# Nanobody binder to a DUF2188 domain-containing protein

The target is a DUF2188 domain-containing protein from Azospirillum sp. TSO22-1.

Target sequence: MRPVGLPGGDKDGSLRTELAFFVVERSGGWLVRADGFVYGPYASFILALHGAVHEAQAAGDCGFASLVLVQSSGGQPYEAAWTYGRDPYPFADAP

Starting nanobody, numbered sequentially from its first residue: EVQLQESGGGLVQAGGSLRLSCAASGSISGVFYAGWYRQAPGKQREVVAVILSNGFKWYVDSVKGRFTISRDNAKNTVYLQMNSLKPEDTAVYYCNVHYYTGSPRSEWGKGTLVTVSS

Here is the predicted structure of the unmutated complex.
Amino acid sequence: MRPVGLPGGDKDGSLRTELAFFVVERSGGWLVRADGFVYGPYASFILALHGAVHEAQAAGDCGFASLVLVQSSGGQPYEAAWTYGRDPYPFADAP
Amino acid sequence: EVQLQESGGGLVQAGGSLRLSCAASGSISGVFYAGWYRQAPGKQREVVAVILSNGFKWYVDSVKGRFTISRDNAKNTVYLQMNSLKPEDTAVYYCNVHYYTGSPRSEWGKGTLVTVSS
């Protein structure tokens, strides 16, 4: 599990540190990246997605404002696929 | 509990097209993703295409440019348009949804056979 976000940051009114988990395709595999940490490689998009949501849930349970971002084919901007506290954890079993 | 029903499979010559449908029998709230998987004889089931609730789509490399996943939310139906079919696409195709109705759920359809002859 990656440790904390940015303590003492310039976040006005925030009670939680944000932590984004990016699902990215790299060199024959899939990775999950969060603030300098890297998870994987994963053999498929689905496995990386499950891993990212699992880590984002754990981070949220520890007090982070966590979310999962995915990138469309062709280098499109990242889009939020899952947000802690707004979206329920969608899997019966952890990956 | 939701039941899924695939349709649109059949026998087609190489180069042909088929459109698979996956209709949900009940209301699905909180759908996180839906996907199409396939299983050829003697092989493990593999993911083919996924569509997320935010509209993001993913495809396995072997079908990119040939297959398109889509969803019609008004009909609670997920589609797989398969163009330029090849004999190696021959498999039973299954749809799968992951959703939440007070607890996380994952449901599978019964499968529809696609046979592509050379």

Every structure and every binding effect described here is computed, and none has been measured.

## CDR1, CDR2 and CDR3 around Phe45 and Phe91

Trial 1 combines p.Tyr33Phe in CDR1 with p.Tyr100Phe in CDR3. The pair is far inferior by the score to the running best, here the starting design, which stays unchanged. In that design, binder Tyr33 lies against target Ile46, Leu49 and Phe91 and hydrogen-bonds to target His50, while binder Tyr100 rests on target Pro88. The variant yields no pose that can be trusted, so its new contacts cannot be read. Both mutations remove a hydroxyl, and the loss of polarity may matter, but the pair does not show at which position.

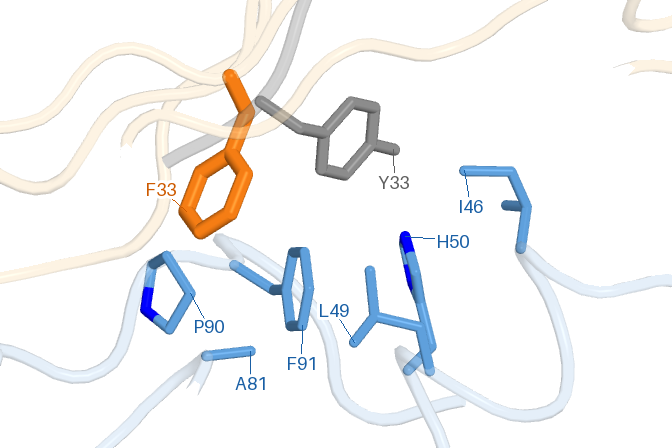
The p.Tyr33Phe mutation laid onto the earlier pose, with the old side chain gray, the new one orange and target residues, including Ile46, Leu49, His50 and Phe91, blue. These views use one predicted model apiece and draw its polar contacts as dashes; a bond that most other predictions lack is treated as absent in the text.

Trial 2 brings together p.Trp58Asp in CDR2 and p.Pro104Gly in CDR3. By the score the result is far inferior, and neither mutation is kept. Before the change, binder Trp58 covers target Trp30 and Phe45, and binder Pro104 sits against target Pro90, Phe91 and Ala92. The model gives no reliable placement for the variant. A charged aspartate is a poor match for two aromatic target residues, which probably contributes; what the glycine does is hidden by its partner.

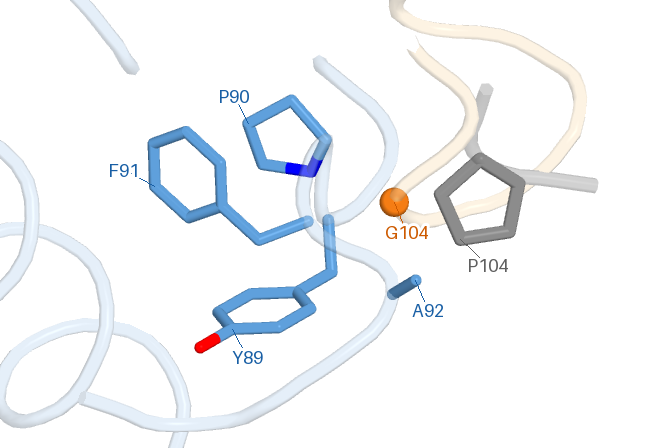
The p.Pro104Gly mutation laid onto the earlier pose, near target Tyr89, Pro90, Phe91 and Ala92.

Trial 3 pairs p.Phe32Pro in CDR1 with p.Trp58Thr in CDR2. This variant too is far inferior by the score, so the starting design remains the running best. Binder Phe32 begins in a broad greasy contact with target Leu49, Val53, Trp82, Pro90 and Phe91, and binder Trp58 again lies on target Trp30 and Phe45. With both replaced, the predicted complex loses a dependable pose. Two aromatic rings disappear at once, a likely cost on such a hydrophobic surface, though the two losses cannot be weighed separately.

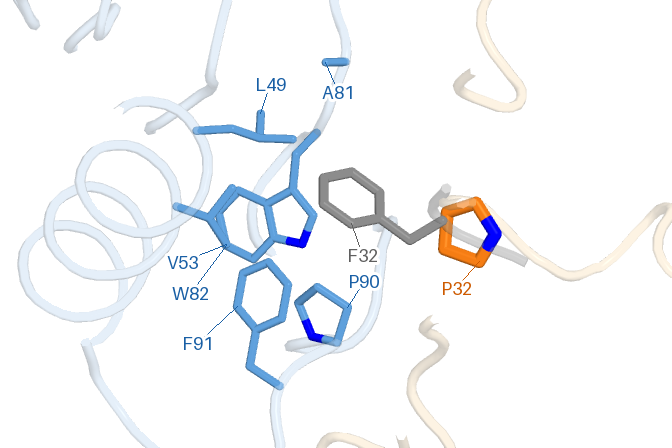
The p.Phe32Pro mutation laid onto the earlier pose, near target Leu49, Val53, Trp82, Pro90 and Phe91.

Trial 4 carries p.Phe32Ile in CDR1 and p.Leu52Tyr in CDR2. The score places it far below the running best, and both mutations are dropped. Binder Phe32 has the same broad contact as before, and binder Leu52 rests on target Phe45 and Val70. No believable arrangement emerges for the variant. Isoleucine is still hydrophobic but has no aromatic ring, while tyrosine is larger and more polar than leucine; either difference could be responsible.

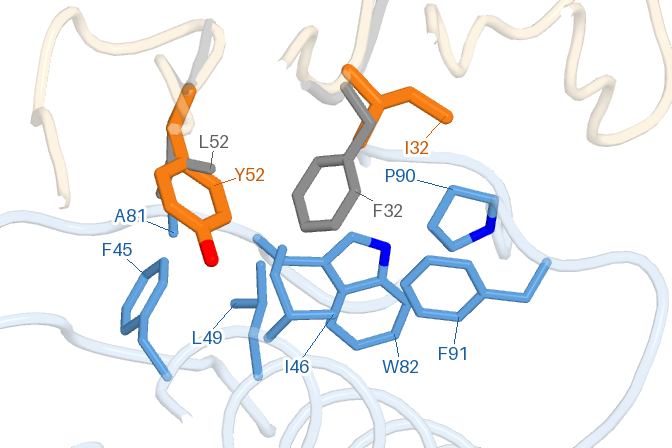
The p.Phe32Ile and p.Leu52Tyr mutations laid onto the earlier pose, near target Phe45, Leu49, Trp82, Pro90 and Phe91.

Trial 5 joins p.Trp58Met in CDR2 to p.Pro104Val in CDR3. Again the variant is far inferior by the score, and the starting residues stay. The contacts at stake are those of binder Trp58 with target Trp30 and Phe45, and of binder Pro104 with target Pro90, Phe91 and Ala92. The prediction does not settle on a convincing pose. Both new residues are hydrophobic, so greasiness alone does not appear to be enough; the missing aromatic ring at position 58 is one possible reason.

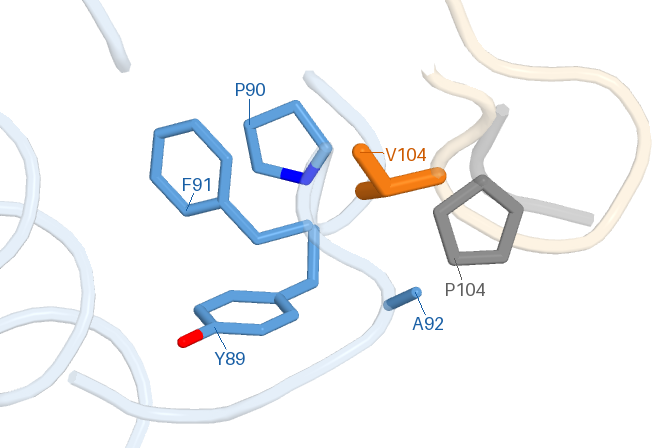
The p.Pro104Val mutation laid onto the earlier pose, near target Tyr89, Pro90, Phe91 and Ala92.

## The middle of CDR3 and its neighbors

Trial 6 makes a single mutation, p.Tyr99Trp, in CDR3. It is superior by the score and becomes the new running best, so Trp99 is carried forward. Binder Tyr99 has no steady contact with the target, and Trp99 makes only a glancing one with target Pro90. Elsewhere, binder Tyr33 now also lies against target His50, and binder Val50 reaches target Phe45. The larger aromatic side chain may favor this arrangement indirectly, but its own contacts are too slight to explain the gain.

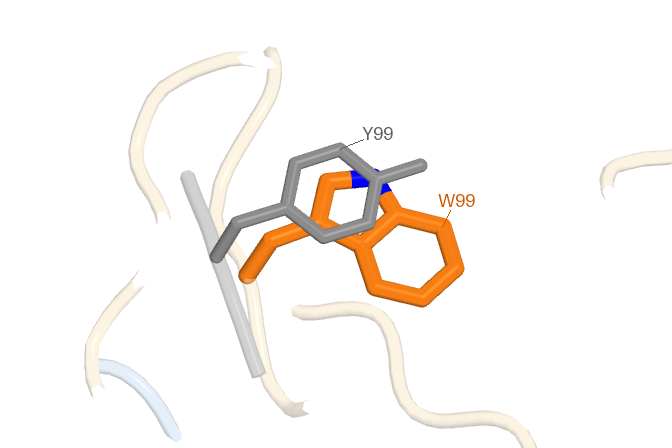
The p.Tyr99Trp mutation in CDR3, with no target residue close enough to be drawn.

Trial 7 sets p.Tyr33Lys in CDR1 beside p.Tyr100Ser in CDR3. The outcome is far inferior by the score, leaving the running best with Trp99 in place. There, binder Tyr33 touches target Ile46, Leu49, His50 and Phe91 and hydrogen-bonds to His50, while binder Tyr100 lies on target Pro88. The variant has no pose worth interpreting. Lysine puts a positive charge among mostly hydrophobic neighbors, and serine is much smaller than tyrosine; both are plausible costs that this pair cannot separate.

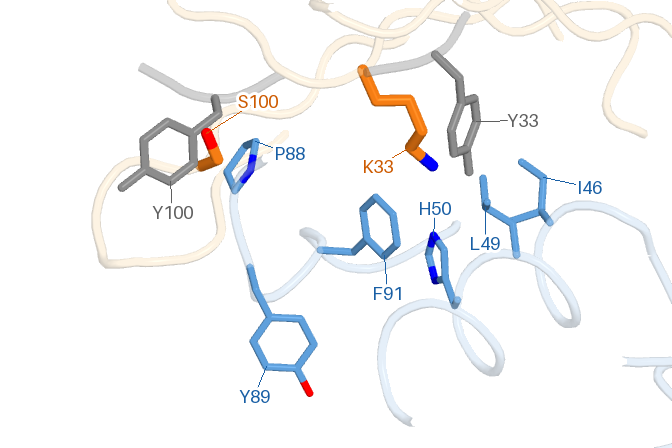
The p.Tyr33Lys and p.Tyr100Ser mutations, near target Ile46, Leu49, His50, Pro88 and Phe91.

Trial 8 contains p.Leu52Ile in CDR2 and p.His98Ser in CDR3. Measured by the score, it is far inferior to the running best, and neither mutation is retained. Binder Leu52 now makes only light contact with target Leu49, Val70 and Ala81, whereas binder His98 rests against target Phe91. The model offers no trustworthy pose for the variant. Serine is too small to replace the histidine ring beside Phe91, which may contribute, but the effect of the isoleucine is not isolated.

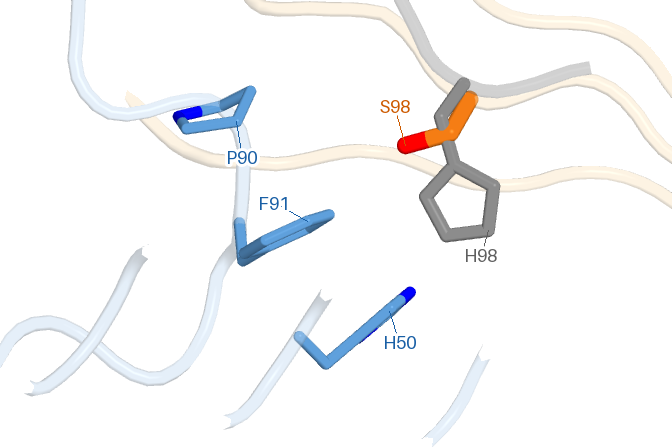
The p.His98Ser mutation laid onto the earlier pose, near target His50, Pro90 and Phe91.

Trial 9 introduces p.Phe56Tyr in CDR2 and p.Trp99Tyr in CDR3, the latter restoring the starting residue. The pair is inferior by the score, plainly though not drastically, and the running best keeps Phe56 and Trp99. At position 56 the tyrosine retains the contacts with target Phe45, Val70, Gln71 and Ser72 and adds a hydrogen bond to the backbone of Gln71. At position 99 both residues only graze target Pro90. The contacts therefore do not explain the decline. Undoing the favorable change of trial 6 may account for some of it, but the part played by Tyr56 stays open.

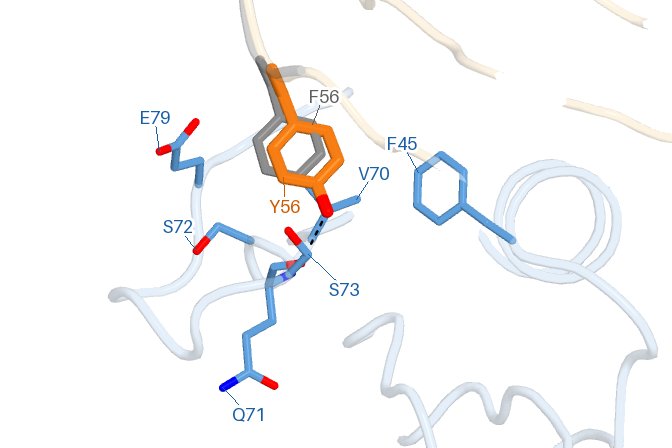
The p.Phe56Tyr mutation in CDR2, near target Phe45, Val70, Gln71, Ser72 and Glu79.

Trial 10 changes two CDR3 residues, p.Thr101Gly and p.Arg105Tyr. Together they are superior by the score, and both join Trp99 in the new running best. Neither original residue has a steady target contact. Afterward, binder Tyr105 lies on target Pro90, Phe91 and Ala92, Gly101 lightly meets target Tyr89 and Pro90, and binder Tyr100 gains target Asp87. In exchange, binder Tyr33 moves off target Phe91, and binder Pro104 gives up Pro90 and Phe91. An aromatic ring in place of a charged arginine suits this hydrophobic patch, a likely but not isolated source of the gain.

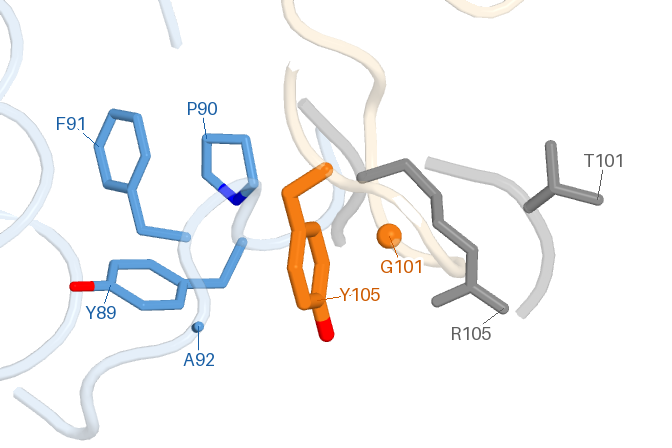
The p.Arg105Tyr and p.Thr101Gly mutations in CDR3, near target Tyr89, Pro90, Phe91 and Ala92.

## Contacts with His50, Ala80 and Pro90

Trial 11 tests p.Asn54Asp in CDR2 on its own. The mutation is far inferior by the score, and Asn54 stays. In the running best, the side chain of binder Asn54 hydrogen-bonds to the backbone of target Ala80. Asp54 instead bonds to target His50, in a binding pose that differs from the earlier one. The two residues are similar in size, but aspartate carries a negative charge where asparagine is neutral, and this probably disfavors the original arrangement.

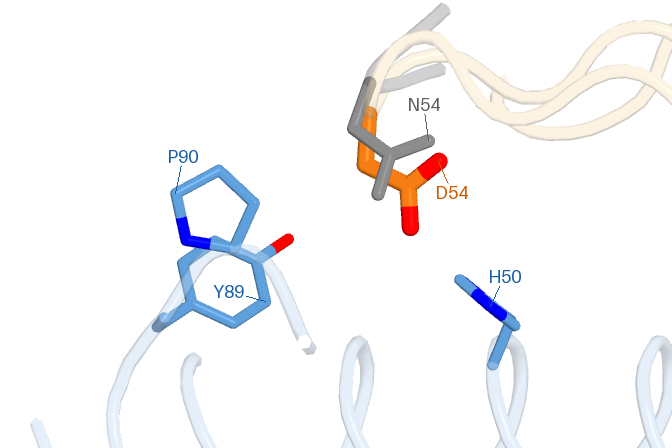
The p.Asn54Asp mutation, with the old binder laid onto the new pose, near target His50, Tyr89 and Pro90.

Trial 12 couples p.Tyr33Pro in CDR1 with p.Tyr105Gln in CDR3. It comes out far inferior by the score, so both tyrosines remain. Binder Tyr33 sits against target Ile46 and His50 and hydrogen-bonds to His50; binder Tyr105 covers target Pro90, Phe91 and Ala92. Once both are replaced, the predicted pose is unreliable. The variant gives up two aromatic side chains, a reasonable explanation for the pair as a whole but not for either position alone.

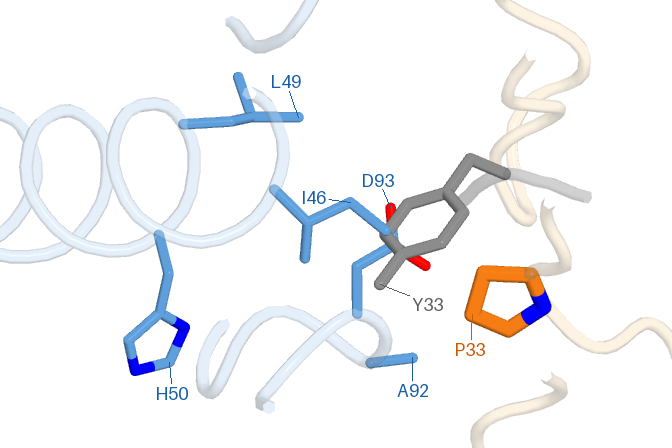
The p.Tyr33Pro mutation in CDR1, near target Ile46, Leu49, His50, Ala92 and Asp93.

Trial 13 has p.Gly30Asn in CDR1 and p.Pro104Gly in CDR3. This combination is superior by the score, and both mutations enter the running best alongside Trp99, Gly101 and Tyr105. Residue 30 of the binder has no steady target contact before or after. Binder Pro104 has none either by this stage, but Gly104 forms a hydrogen bond between its backbone and that of target Pro90. That new bond is a likely contributor, since glycine is small and flexible, although any effect of Asn30 is not separated from it.

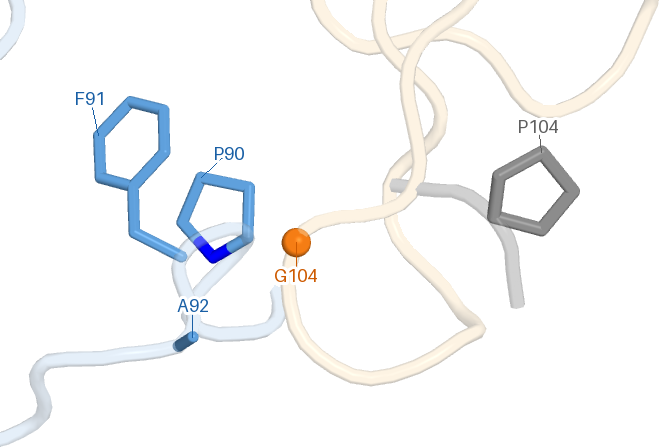
The p.Pro104Gly mutation, with the old binder laid onto the new pose, near target Pro90, Phe91 and Ala92.

Trial 14 returns to CDR2 with p.Trp58Asp alone. The variant is far inferior by the score, and Trp58 is kept. The tryptophan lies on target Trp30 and Phe45, whereas no dependable pose is found with aspartate. A small, negatively charged side chain probably cannot replace a large aromatic one here. The result also bears on trial 2: this mutation is damaging by itself in the present background, so the earlier failure need not count against Gly104.

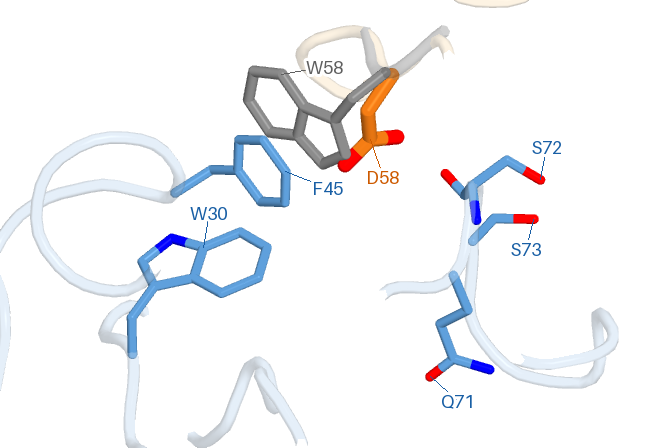
The p.Trp58Asp mutation laid onto the earlier pose, near target Trp30, Phe45, Gln71 and Ser72.

Trial 15 matches p.Tyr33Arg in CDR1 with p.Gly104Tyr in CDR3. By the score this is far inferior, and the running best is unchanged. Its Tyr33 contacts target Ile46 and His50, with a hydrogen bond to the latter, and its Gly104 keeps the backbone bond to target Pro90. The variant has no credible pose. Arginine brings a positive charge and tyrosine a bulky side chain, so either substitution may be unfavorable.

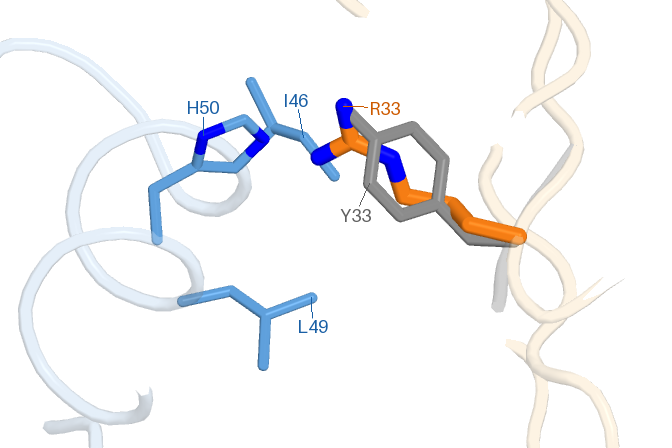
The p.Tyr33Arg mutation laid onto the earlier pose, near target Ile46, Leu49 and His50.

## From Asp87 to Phe91, and the CDR2 edge

Trial 16 isolates p.Tyr100Phe in CDR3. The mutation is far inferior by the score, and Tyr100 stays. Yet Phe100 still rests on target Asp87 and Pro88, just as the tyrosine does. Further away, binder Phe56 gains target Phe45 but leaves Glu79, and binder Lys64 loses its hydrogen bond to the backbone of target Ser72. The missing hydroxyl is the only chemical change, so it presumably matters, but these contacts do not fully explain so large an effect.

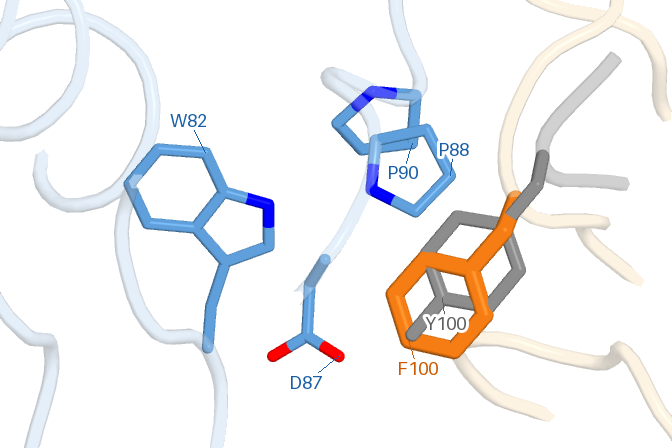
The p.Tyr100Phe mutation in CDR3, near target Trp82, Asp87, Pro88 and Pro90.

Trial 17 places p.Tyr33Lys in CDR1 together with p.Tyr100Phe in CDR3. The score again finds the variant far inferior, and both tyrosines are retained. Binder Tyr33 would lose its contacts with target Ile46 and His50, and binder Tyr100 those with Asp87 and Pro88, but the model supplies no solid pose to compare. Because p.Tyr100Phe is already harmful alone in trial 16, this result says little about how much the lysine adds.

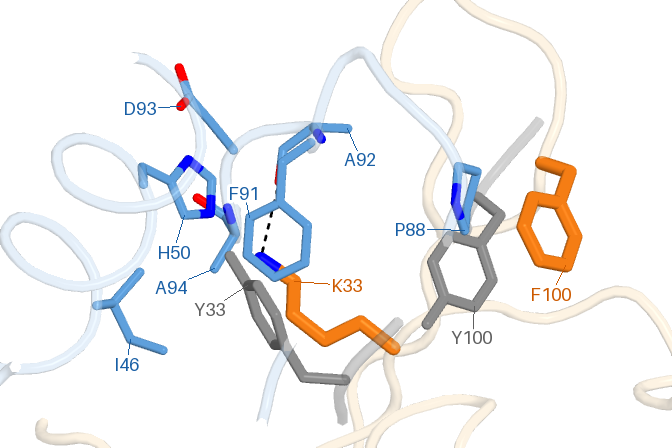
The p.Tyr33Lys and p.Tyr100Phe mutations, near target Ile46, His50, Pro88 and Phe91.

Trial 18 alters CDR3 twice, through p.Trp99Met and p.Gly104Trp. The double variant is far inferior by the score, and neither change is carried forward. Met99 grazes target Pro90 much as Trp99 does. Trp104 lies against target His54 and Phe91, but the backbone hydrogen bond from position 104 to target Pro90 is gone. Losing that bond to accommodate a bulky side chain may explain part of the decline, with the contribution of Met99 unresolved.

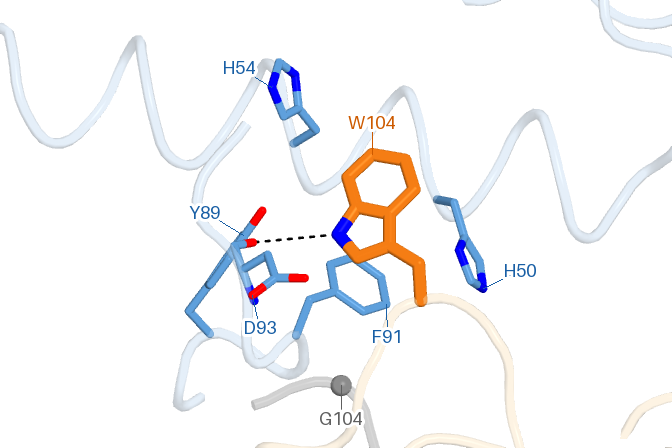
The p.Gly104Trp mutation, with the old binder laid onto the new pose, near target His50, His54, Tyr89 and Phe91.

Trial 19 unites p.Phe32Leu in CDR1 and p.Asn54Pro in CDR2. It is far inferior by the score, and the running best holds. Binder Phe32 still spans target Leu49, Val53, Trp82, Pro90 and Phe91, and the side chain of binder Asn54 bonds to the backbone of target Ala80. The variant leaves no firm pose. Leucine lacks the aromatic ring, and proline lacks the polar amide; both losses could count.

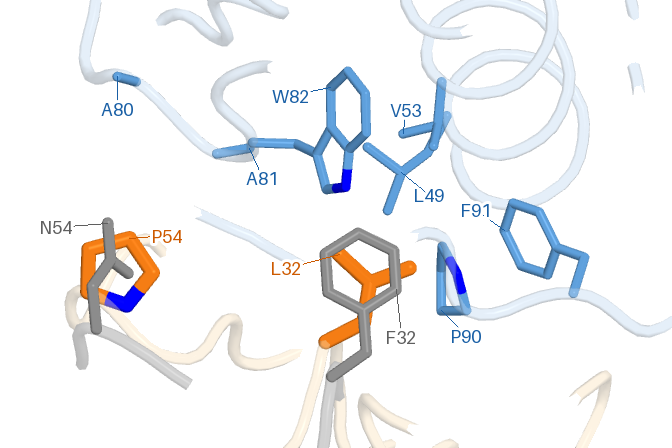
The p.Phe32Leu and p.Asn54Pro mutations, near target Leu49, Val53, Ala80, Trp82, Pro90 and Phe91.

The overall best is therefore the design from trial 13, which carries p.Gly30Asn, p.Tyr99Trp, p.Thr101Gly, p.Pro104Gly and p.Arg105Tyr. It is far superior by the score to the starting nanobody, and its predicted interface is a confident one.

Final nanobody: EVQLQESGGGLVQAGGSLRLSCAASGSISNVFYAGWYRQAPGKQREVVAVILSNGFKWYVDSVKGRFTISRDNAKNTVYLQMNSLKPEDTAVYYCNVHWYGGSGYSEWGKGTLVTVSS

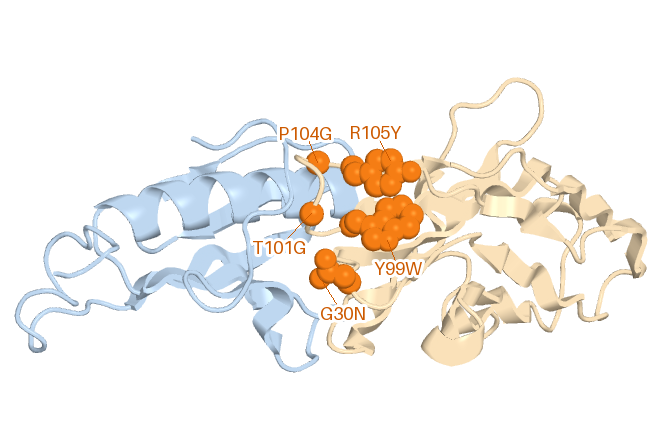
The whole final complex, with the target pale blue, the binder pale orange and the side chains that differ from the start shown as orange spheres.

## What this target wants from a binder

The predictions favor a largely aromatic surface with a few well-placed polar groups. The clearest evidence comes from mutations tested alone. Position 58 calls for tryptophan over target Trp30 and Phe45, and aspartate should be avoided there. Position 54 favors the neutral amide of asparagine, which reaches the backbone of target Ala80, over charged aspartate. Position 100 favors tyrosine beside target Asp87 and Pro88; phenylalanine keeps the contacts but not the score. Position 99 favors tryptophan over tyrosine, for reasons its slight contacts do not reveal.

Other preferences are less certain because the mutations came in pairs. Phenylalanine at position 32 is the safest choice against target Leu49, Val53, Trp82, Pro90 and Phe91, since every pair that replaces it does badly. The same holds for tyrosine at position 33 beside target Ile46 and His50, where phenylalanine, lysine, arginine and proline all appear only in failed pairs. Positions 52, 56 and 98 are best left as they are until single mutations settle their roles.

In the rest of CDR3, the predictions favor glycine at 104, with its backbone bond to target Pro90, over bulky tyrosine or tryptophan. Glycine at 101 and tyrosine at 105 succeed together, so their credit is shared, and Tyr105 is not among the main contacts of the final model. Asn30 touches nothing steadily, and its value is unknown. One weakness remains untested: binder Asp61 lies close to target Glu25, and two negative charges are expected to repel each other.